# Mutating a nanobody against a zinc-binding alcohol dehydrogenase

The target was a zinc-binding alcohol dehydrogenase from Pseudonocardiaceae, possibly a single domain of it. The binder was a 113-residue nanobody.

Target sequence: MRAAVVEAPGSAPVPRERPGPGDGEVRVRVAAAPITPLDRLCASGASYFGPPAVPYVPGVQGVGTAADGRLVWFATPAGMAPGDGSMRESVTVPERDVVALPDGADPVLVAALGLSAVAEAWTRQAQGRADRRVVVDLTS

Starting nanobody: DVQLQASGGGSVQAGGSLRLSCVASQNILGFYLMGWYRQVPGSQRERVALIKFSNTDYAGSVEGRFTISRDNAKNSIYLQMNNLKPEDSAVYYCRAFNDGDYWGQGTQVTVSS

Predicted structure:
Amino acid sequence: MRAAVVEAPGSAPVPRERPGPGDGEVRVRVAAAPITPLDRLCASGASYFGPPAVPYVPGVQGVGTAADGRLVWFATPAGMAPGDGSMRESVTVPERDVVALPDGADPVLVAALGLSAVAEAWTRQAQGRADRRVVVDLTS
Amino acid sequence: DVQLQASGGGSVQAGGSLRLSCVASQNILGFYLMGWYRQVPGSQRERVALIKFSNTDYAGSVEGRFTISRDNAKNSIYLQMNNLKPEDSAVYYCRAFNDGDYWGQGTQVTVSS
Repeated sequence: MRAAVVEAPGSAPVPRERPGPGDGEVRVRVAAAPITPLDRLCASGASYFGPPAVPYVPGVQGVGTAADGRLVWFATPAGMAPGDGSMRESVTVPERDVVALPDGADPVLVAALGLSAVAEAWTRQAQGRADRRVVVDLTS
Repeated sequence: DVQLQASGGGSVQAGGSLRLSCVASQNILGFYLMGWYRQVPGSQRERVALIKFSNTDYAGSVEGRFTISRDNAKNSIYLQMNNLKPEDSAVYYCRAFNDGDYWGQGTQVTVSS
């Protein structure tokens, strides 16, 4: 399946084919994967956890549809522990790292605004200003 | 917004122990790089300990004496501080970092000779 892959510490991720995620508690079809300051820090090799094990898929968070039909926000350890992150078509994450989103939440908007802003953004029905965060849209 | 509330500071003799707690207002522990920083007056905040999932990191000056942990059910991280030294005296802050950068209110730790 398609993924963004960091092949060396400090290198930008490049598109590659990777094996699908292994077995796990919650499979999520990724809809959006923000590029966060934490992602860049981990990929740089300068994080306090040391250089990441390359190659790996970055993305410490994402939004997608769980196999049970829930729209979810999820977290990954990518860049800080073994395992691939959200910048791929599908992931498997533990249930404890999943948060169900309100019905009708927009995956790209949630990814752009971050978890703490989800309820506020939903209440306003849409933010009227441009988001400064780059979001990888993984819908196809 | 994410709110972080730190507690557990106090006064203790050198060689003693304290346990700090930081409670998050939301279920964010898996999503954020969580940690403890400390600051003495006139200095920059310095990293003490970090945690994400099971991965931990410690400043060299506290390694072997301090232990960071998390309890997702209580939305909390902890800092167990053993064998405290006078140079550990500081205001301790908890932090959550990822797509935002959130800090708790400080809790004072004072270690007497």

The site on the target included a helix carrying Pro37, Leu38 and Leu41, an aromatic loop at Tyr48 and Phe49, and a strand and loop running from Trp73 to Ala81. Numbering is sequential along each chain and follows no antibody scheme. All structures and binding outcomes here were computed, with no measurements behind them.

Each variant was made from the running best, initially the starting nanobody. Mutations always refer to the binder.

## CDR2 and the target backbone

The first mutation was Lys52Arg. The lysine had rested against target Leu38 and Met80 and hydrogen-bonded to the backbone of target Thr76. The change was predicted to help binding, and it became the running best. Arg52 kept those contacts and added both packing and a backbone hydrogen bond at target Val60, probably because its branched guanidinium group can bridge separate carbonyls. Elsewhere, binder Phe97 reached target Leu41.

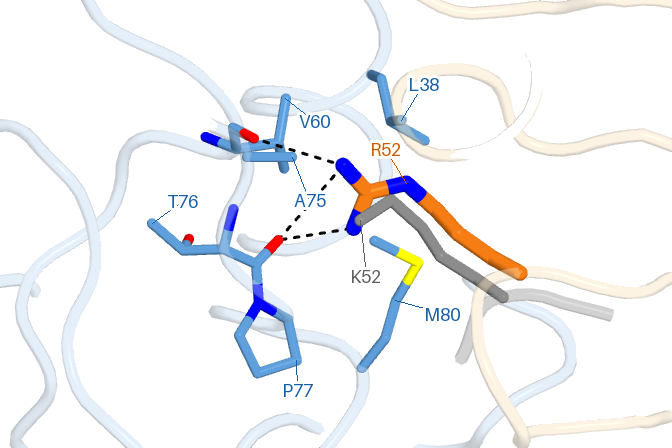
Lys52Arg, with the old side chain gray, the new one orange, and target residues including Val60, Thr76 and Met80 blue. In every panel, a dashed line is a polar contact in that particular model; the description keeps to bonds found in a majority of the models.

## CDR1 and CDR3 around the target helix

Phe31Ser and Asp99Trp came together. Phe31 had lain against target Trp73, Phe74, Ala75 and Val99, while Asp99 only grazed target Thr36, Pro37, Gln61 and Arg133. Under this pair, predicted affinity moved upward, and both were carried forward. The pose shifted: Ser31 made little contact, Trp99 settled against target Pro34, Thr36, Pro37 and Arg133, and binder Tyr37 met target Tyr48. The broad indole may have repaid the lost phenyl contacts, though neither mutation was tried alone.

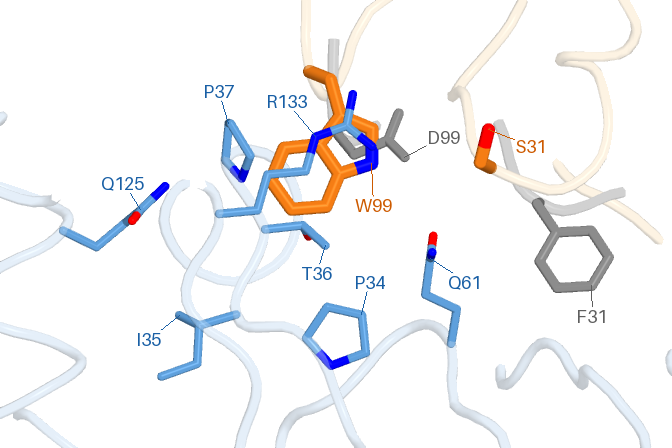
Asp99Trp and Phe31Ser, with target Pro34, Thr36, Pro37 and Arg133.

Asn98Val replaced an asparagine that hydrogen-bonded to target Thr36 and the backbone of target Leu38, and also leaned on that leucine. The variant lost a great deal of predicted affinity and was dropped. Val98 touched target Thr36 and made a main-chain hydrogen bond with target Leu38. Its side chain could not hydrogen-bond, which was the likely cost.

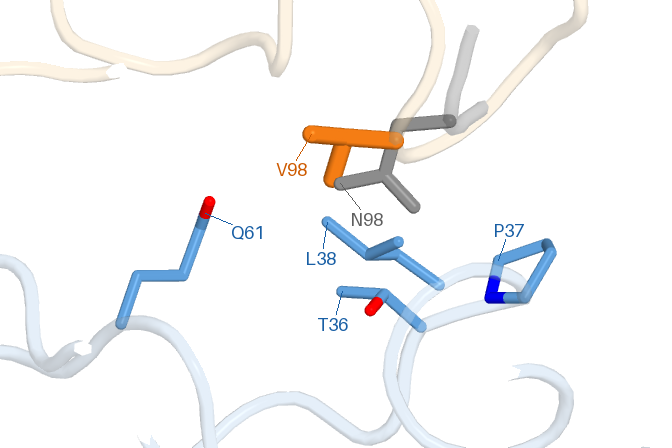
Asn98Val, with target Thr36, Pro37, Leu38 and Gln61.

Asn98Ser put a hydroxyl in place of the same amide beside target Thr36 and Leu38. The calculation suggested far poorer binding, so Asn98 stayed. Ser98 made only faint contacts, and binder Trp99 lost its packing against target Pro37. Polarity alone was apparently insufficient, perhaps because serine was too short to reach both partners.

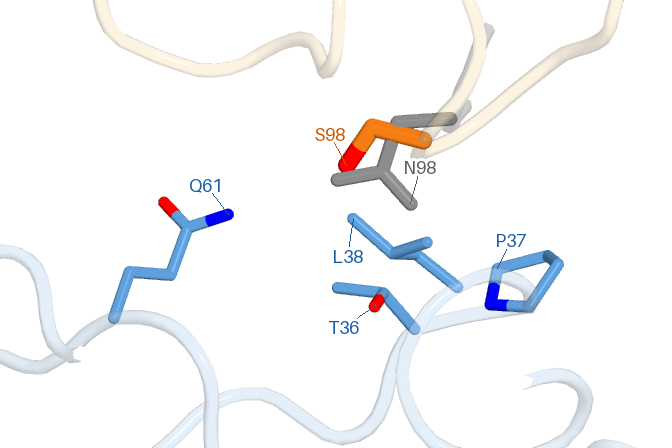
Asn98Ser, with target Thr36, Pro37, Leu38 and Gln61.

## The CDR2 face and its neighbours

Ser54Gly and Asp57Glu changed residues that touched target Arg96 and Phe49, respectively. Together they made the modelled binding much worse and were set aside. No reliable pose emerged, so contacts could not explain the loss or assign it to either mutation.

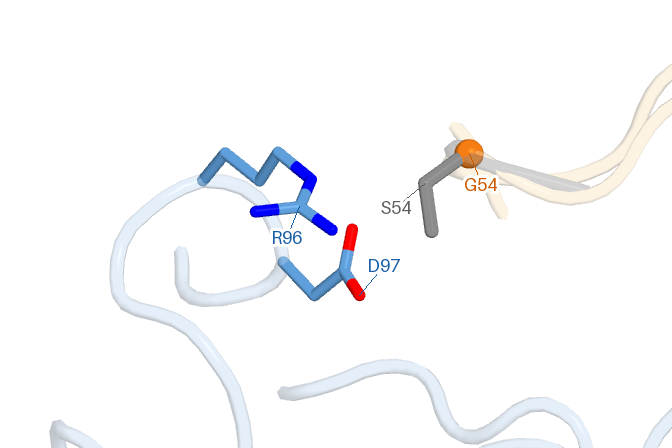
Ser54Gly, laid onto the earlier design's pose, with target Arg96 and Asp97.

Arg52Gly was paired with Phe97Ile. Arg52 had bridged the backbones of target Val60 and Thr76, and Phe97 had covered target Pro37, Leu38 and Leu41. With both changes, binding was expected to be severely compromised, and neither was kept. The binder could not be placed with confidence. Losing the arginine's hydrogen bonds, the ring's surface or both may have been responsible.

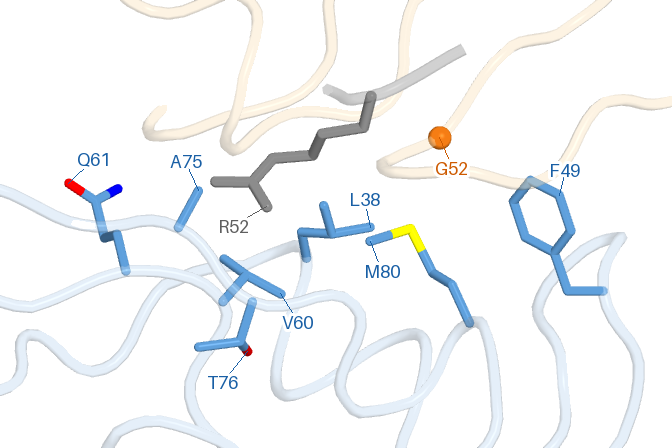
Arg52Gly, with target Val60, Thr76 and Met80.

Next came Leu33Tyr with Arg52Asn. Leu33 had sat against target Leu38 and Phe49, while Arg52 held its backbone bridge and touched target Met80. The pair was predicted to hurt binding badly and was discarded. The pose was uncertain, but asparagine plausibly lacked the reach of arginine, and tyrosine may have crowded the space that leucine filled.

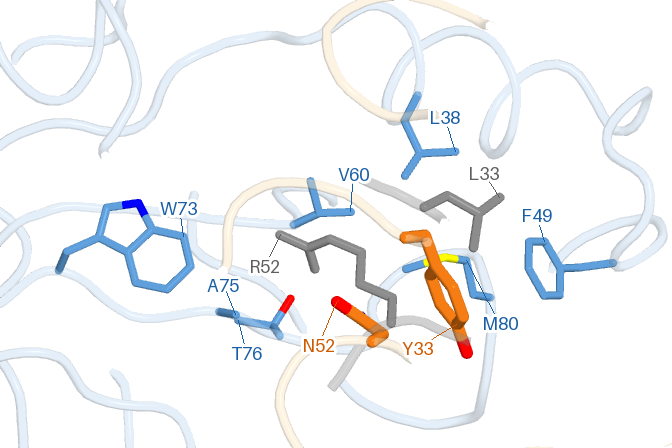
Arg52Asn and Leu33Tyr, with target Leu38, Phe49, Val60 and Thr76.

Another variant combined Ser31Val, Leu33Ile, Leu50Ile and Ser54Asp. Ser31 had brushed target Gln61 and Trp73, the leucines between them had covered target Leu38, Tyr48 and Phe49, and Ser54 had met target Arg96. Under these mutations, computed affinity fell steeply, and the running best stood. There was no dependable pose to inspect. Isoleucine branches closer to the backbone than leucine and may have fitted poorly, but no single mutation could be blamed.

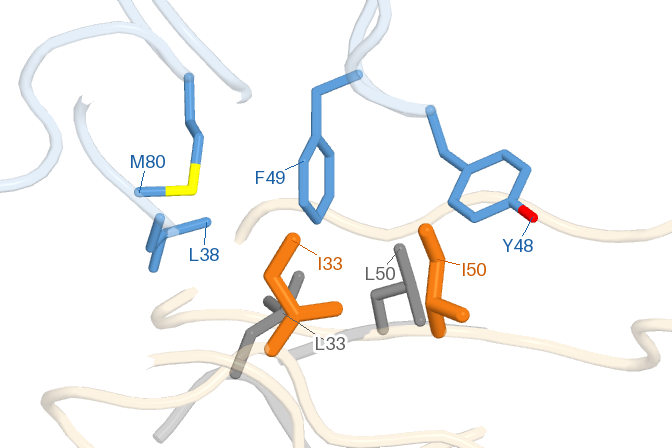
Leu33Ile and Leu50Ile, with target Leu38, Tyr48, Phe49 and Met80.

Asn55Tyr enlarged a residue that had touched only target Pro77. The variant gained predicted affinity and became the running best. Tyr55 spread across target Phe49, Pro77, Met80 and Ala81, a largely nonpolar patch that probably suited a ring better than a small amide. Binder Leu33 also reached target Met80, and the backbone of binder Ser54 hydrogen-bonded to target Asp97.

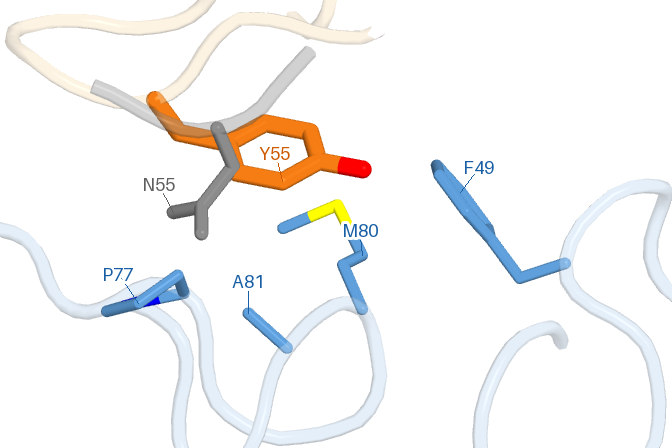
Asn55Tyr, with target Phe49, Pro77, Met80 and Ala81.

Phe53Leu removed a ring lying against target Trp73, Ala75, Asp97 and Val99. Modelling suggested essentially unchanged binding, so the running best stayed. Leu53 contacted target Ala75, Thr76, Pro77 and Asp97, and binder Arg70 formed a salt bridge with that aspartate. Binder Arg52, however, lost a hydrogen bond to target Gln61. The gains and losses seemed to cancel.

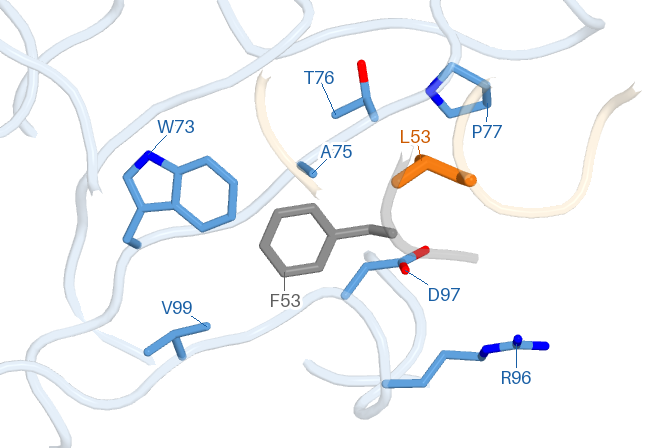
Phe53Leu, with target Trp73, Ala75, Pro77 and Asp97.

Phe53Leu then returned alongside Ser54Gly, Asp57Ser and Gly100Asp. Phe53 still lay by target Trp73 and Ala75, and Ser54 touched target Arg96 and hydrogen-bonded to target Asp97. Asp57 skimmed target Phe49, and Gly100 had no lasting contact. The set made the nanobody bind better in the prediction, and all four were carried forward.

Leu53 rested on target Ala75, Thr76 and Pro77, while Ser57 met target Phe49 and hydrogen-bonded to the backbone of target Tyr48. Gly54 and Asp100 had no stable partners on the target. Removing a charge beside the aromatic loop may have helped, but that change was not isolated. The tolerance of Gly54 here also cast suspicion on Asp57Glu in the earlier pair.

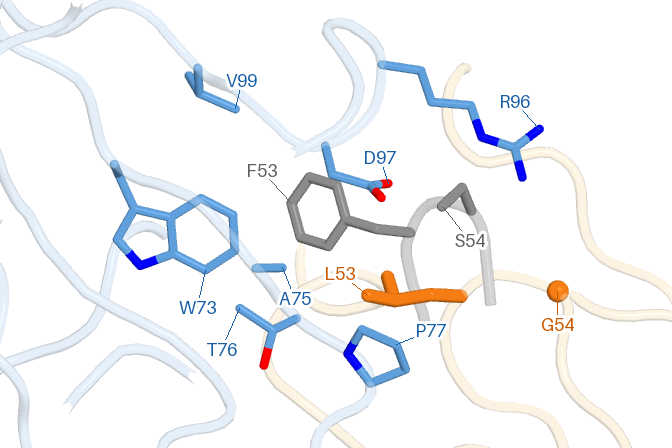
Phe53Leu and Ser54Gly, with target Ala75, Pro77, Arg96 and Asp97.

Arg52Gln shortened the side chain that bridged the backbones of target Val60 and Thr76 and now lay against target Pro77 and Met80. Binding was expected to suffer, and arginine was retained. Gln52 kept only the contact with target Met80, which pointed to the missing hydrogen bonds as the cause.

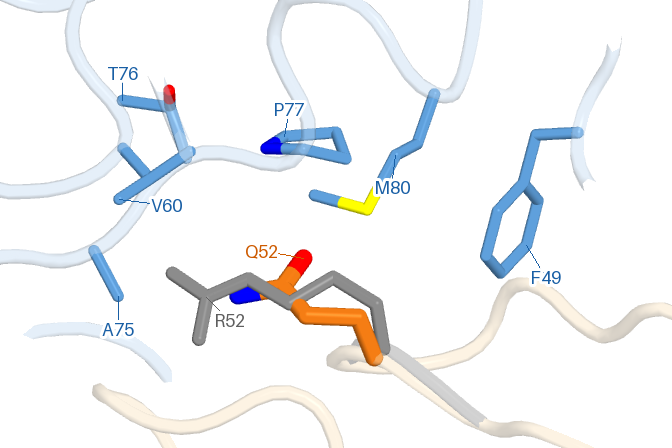
Arg52Gln, with target Val60, Thr76, Pro77 and Met80.

Ser31Arg and Leu33Phe added bulk to CDR1, where Ser31 lightly touched target Gln61 and Trp73 and Leu33 contacted target Leu38 and Phe49. The pair was predicted to hurt binding greatly and was dropped. Arg31 lay against target Trp73 and hydrogen-bonded to target Ser116, and Phe33 kept the leucine's partners. However, binder Phe97 lost target Pro37 and Leu38, and binder Trp99 lost target Pro34. The larger CDR1 residues may have pushed CDR3 out of place.

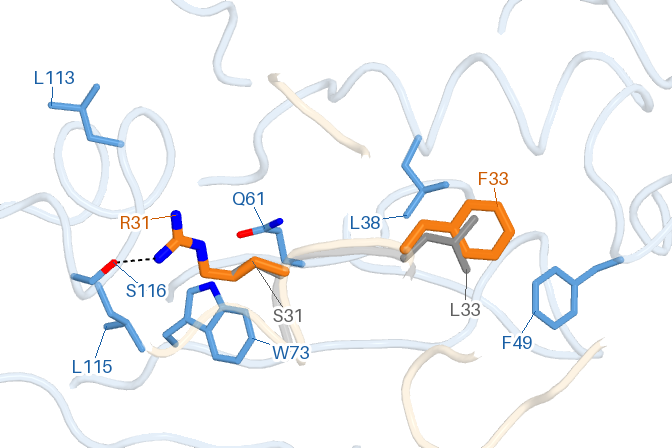
Leu33Phe and Ser31Arg, with target Leu38, Phe49, Trp73 and Ser116.

Arg52Thr placed a short, branched residue where arginine had reached target Val60 and Thr76. Under this mutation, modelled affinity moved sharply downward, and Arg52 stayed. Thr52 touched target Phe49 and Met80 but made neither backbone hydrogen bond. As with glutamine, packing apparently could not stand in for the bridge.

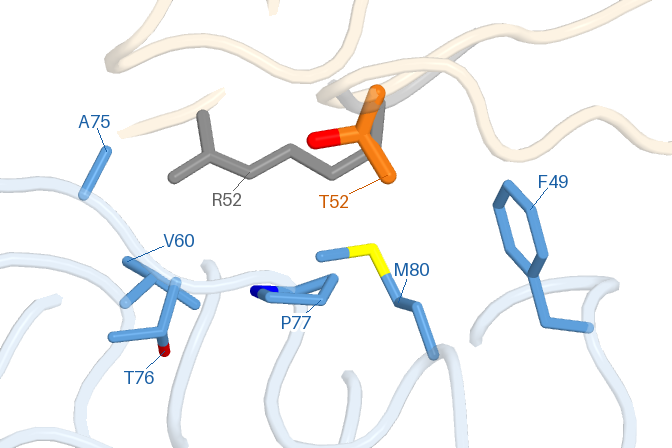
Arg52Thr, with target Phe49, Val60, Thr76 and Met80.

## The target's aromatic loop and helix

Ser57Ile replaced the serine that hydrogen-bonded to the backbone of target Tyr48 and touched target Phe49. The variant kept about the same predicted affinity and was not adopted. Ile57 lay against both aromatic residues, so added nonpolar contact probably offset the lost hydrogen bond.

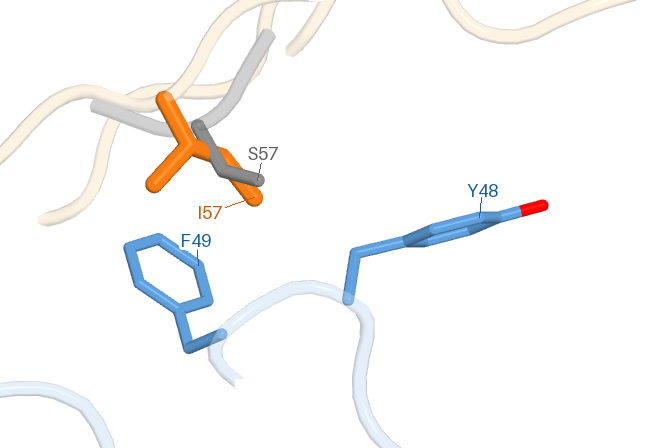
Ser57Ile, with target Tyr48 and Phe49.

Gln26Ser, Ser57Ala, Asn98His and Trp99Gln were made together. Gln26 had no lasting contact, and Ser57 engaged the aromatic loop. Asn98 hydrogen-bonded to target Thr36 and Leu38, and Trp99 covered target Pro34, Thr36, Pro37 and Arg133. The calculation suggested much poorer binding, and none was kept. Ser26 remained uninvolved, Ala57 and His98 made contact without hydrogen bonds, and Gln99 hardly reached the target. The CDR3 changes seemed the likeliest cause, given the earlier results at position 98, though the effects could not be separated.

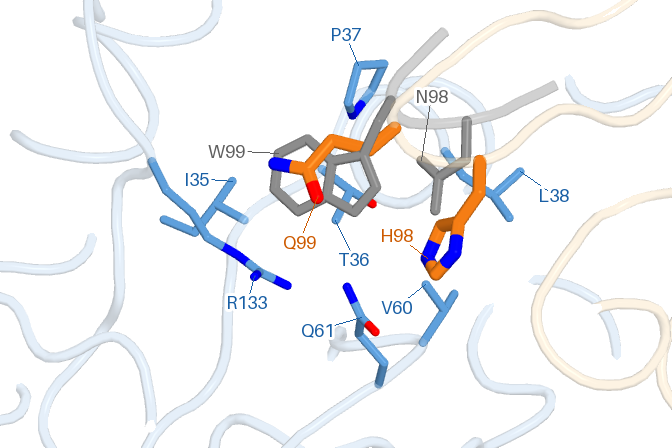
Asn98His and Trp99Gln, with target Thr36, Pro37, Leu38 and Arg133.

Phe97Tyr added a hydroxyl to the ring covering target Pro37, Leu38 and Leu41. It made no appreciable difference to computed binding, and Phe97 remained. Tyr97 touched the same residues, suggesting that the shared ring did the work.

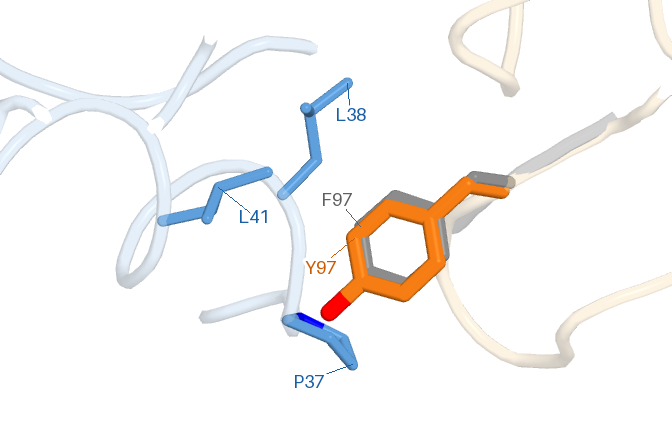
Phe97Tyr, with target Pro37, Leu38 and Leu41.

Ile28Leu came with Ser57Val. Ile28 had no persistent target contact, while Ser57 engaged target Tyr48 and Phe49. Binding was expected to be largely untouched, and the running best stood. Leu28 still had no stable partner, and Val57, like isoleucine before it, appeared to trade the hydrogen bond for packing against both aromatics.

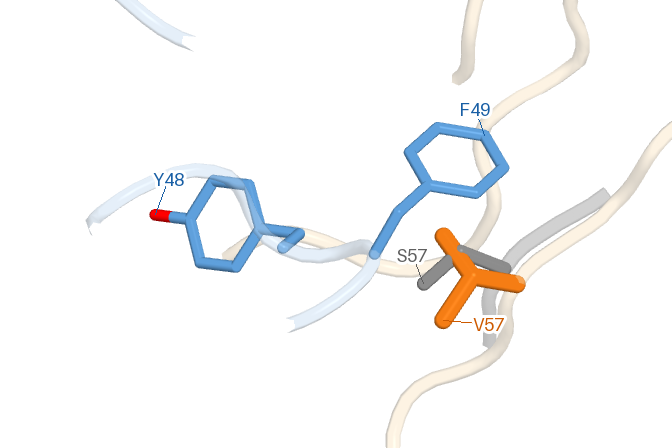
Ser57Val, with target Tyr48 and Phe49.

## The whole interface

The overall best design carried Phe31Ser, Lys52Arg, Phe53Leu, Ser54Gly, Asn55Tyr, Asp57Ser, Asp99Trp and Gly100Asp. It was predicted to bind far better than the start, with a confidently modelled interface.

Final nanobody: DVQLQASGGGSVQAGGSLRLSCVASQNILGSYLMGWYRQVPGSQRERVALIRLGYTSYAGSVEGRFTISRDNAKNSIYLQMNNLKPEDSAVYYCRAFNWDDYWGQGTQVTVSS

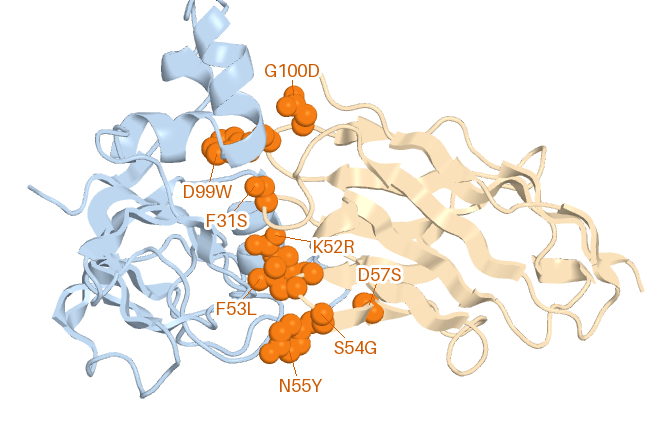
The final complex, with the target pale blue, the binder pale orange and side chains that differ from the start as orange spheres.

The predictions favored two polar anchors on the binder. Arg52 reached the backbones of target Val60 and Thr76, and Asn98 hydrogen-bonded to target Thr36 and Leu38. Every variant that replaced either fared worse.

Around these anchors, they favored nonpolar cover: phenylalanine or tyrosine at 97 on the target helix, Tyr55 by target Pro77 and Ala81, Trp99 over target Pro34 and Pro37, and leucines at 33 and 50 against target Leu38, Tyr48 and Phe49. The evidence for positions 33, 50 and 99 came only from combined mutations. Position 53 accepted leucine or phenylalanine, and position 57 accepted uncharged serine, isoleucine or valine.

The changes to avoid, according to the predictions, were shortening Arg52 and replacing Asn98 and, less certainly, shrinking the CDR3 aromatics, adding bulk at 31 and 33, or placing an acidic residue at 57.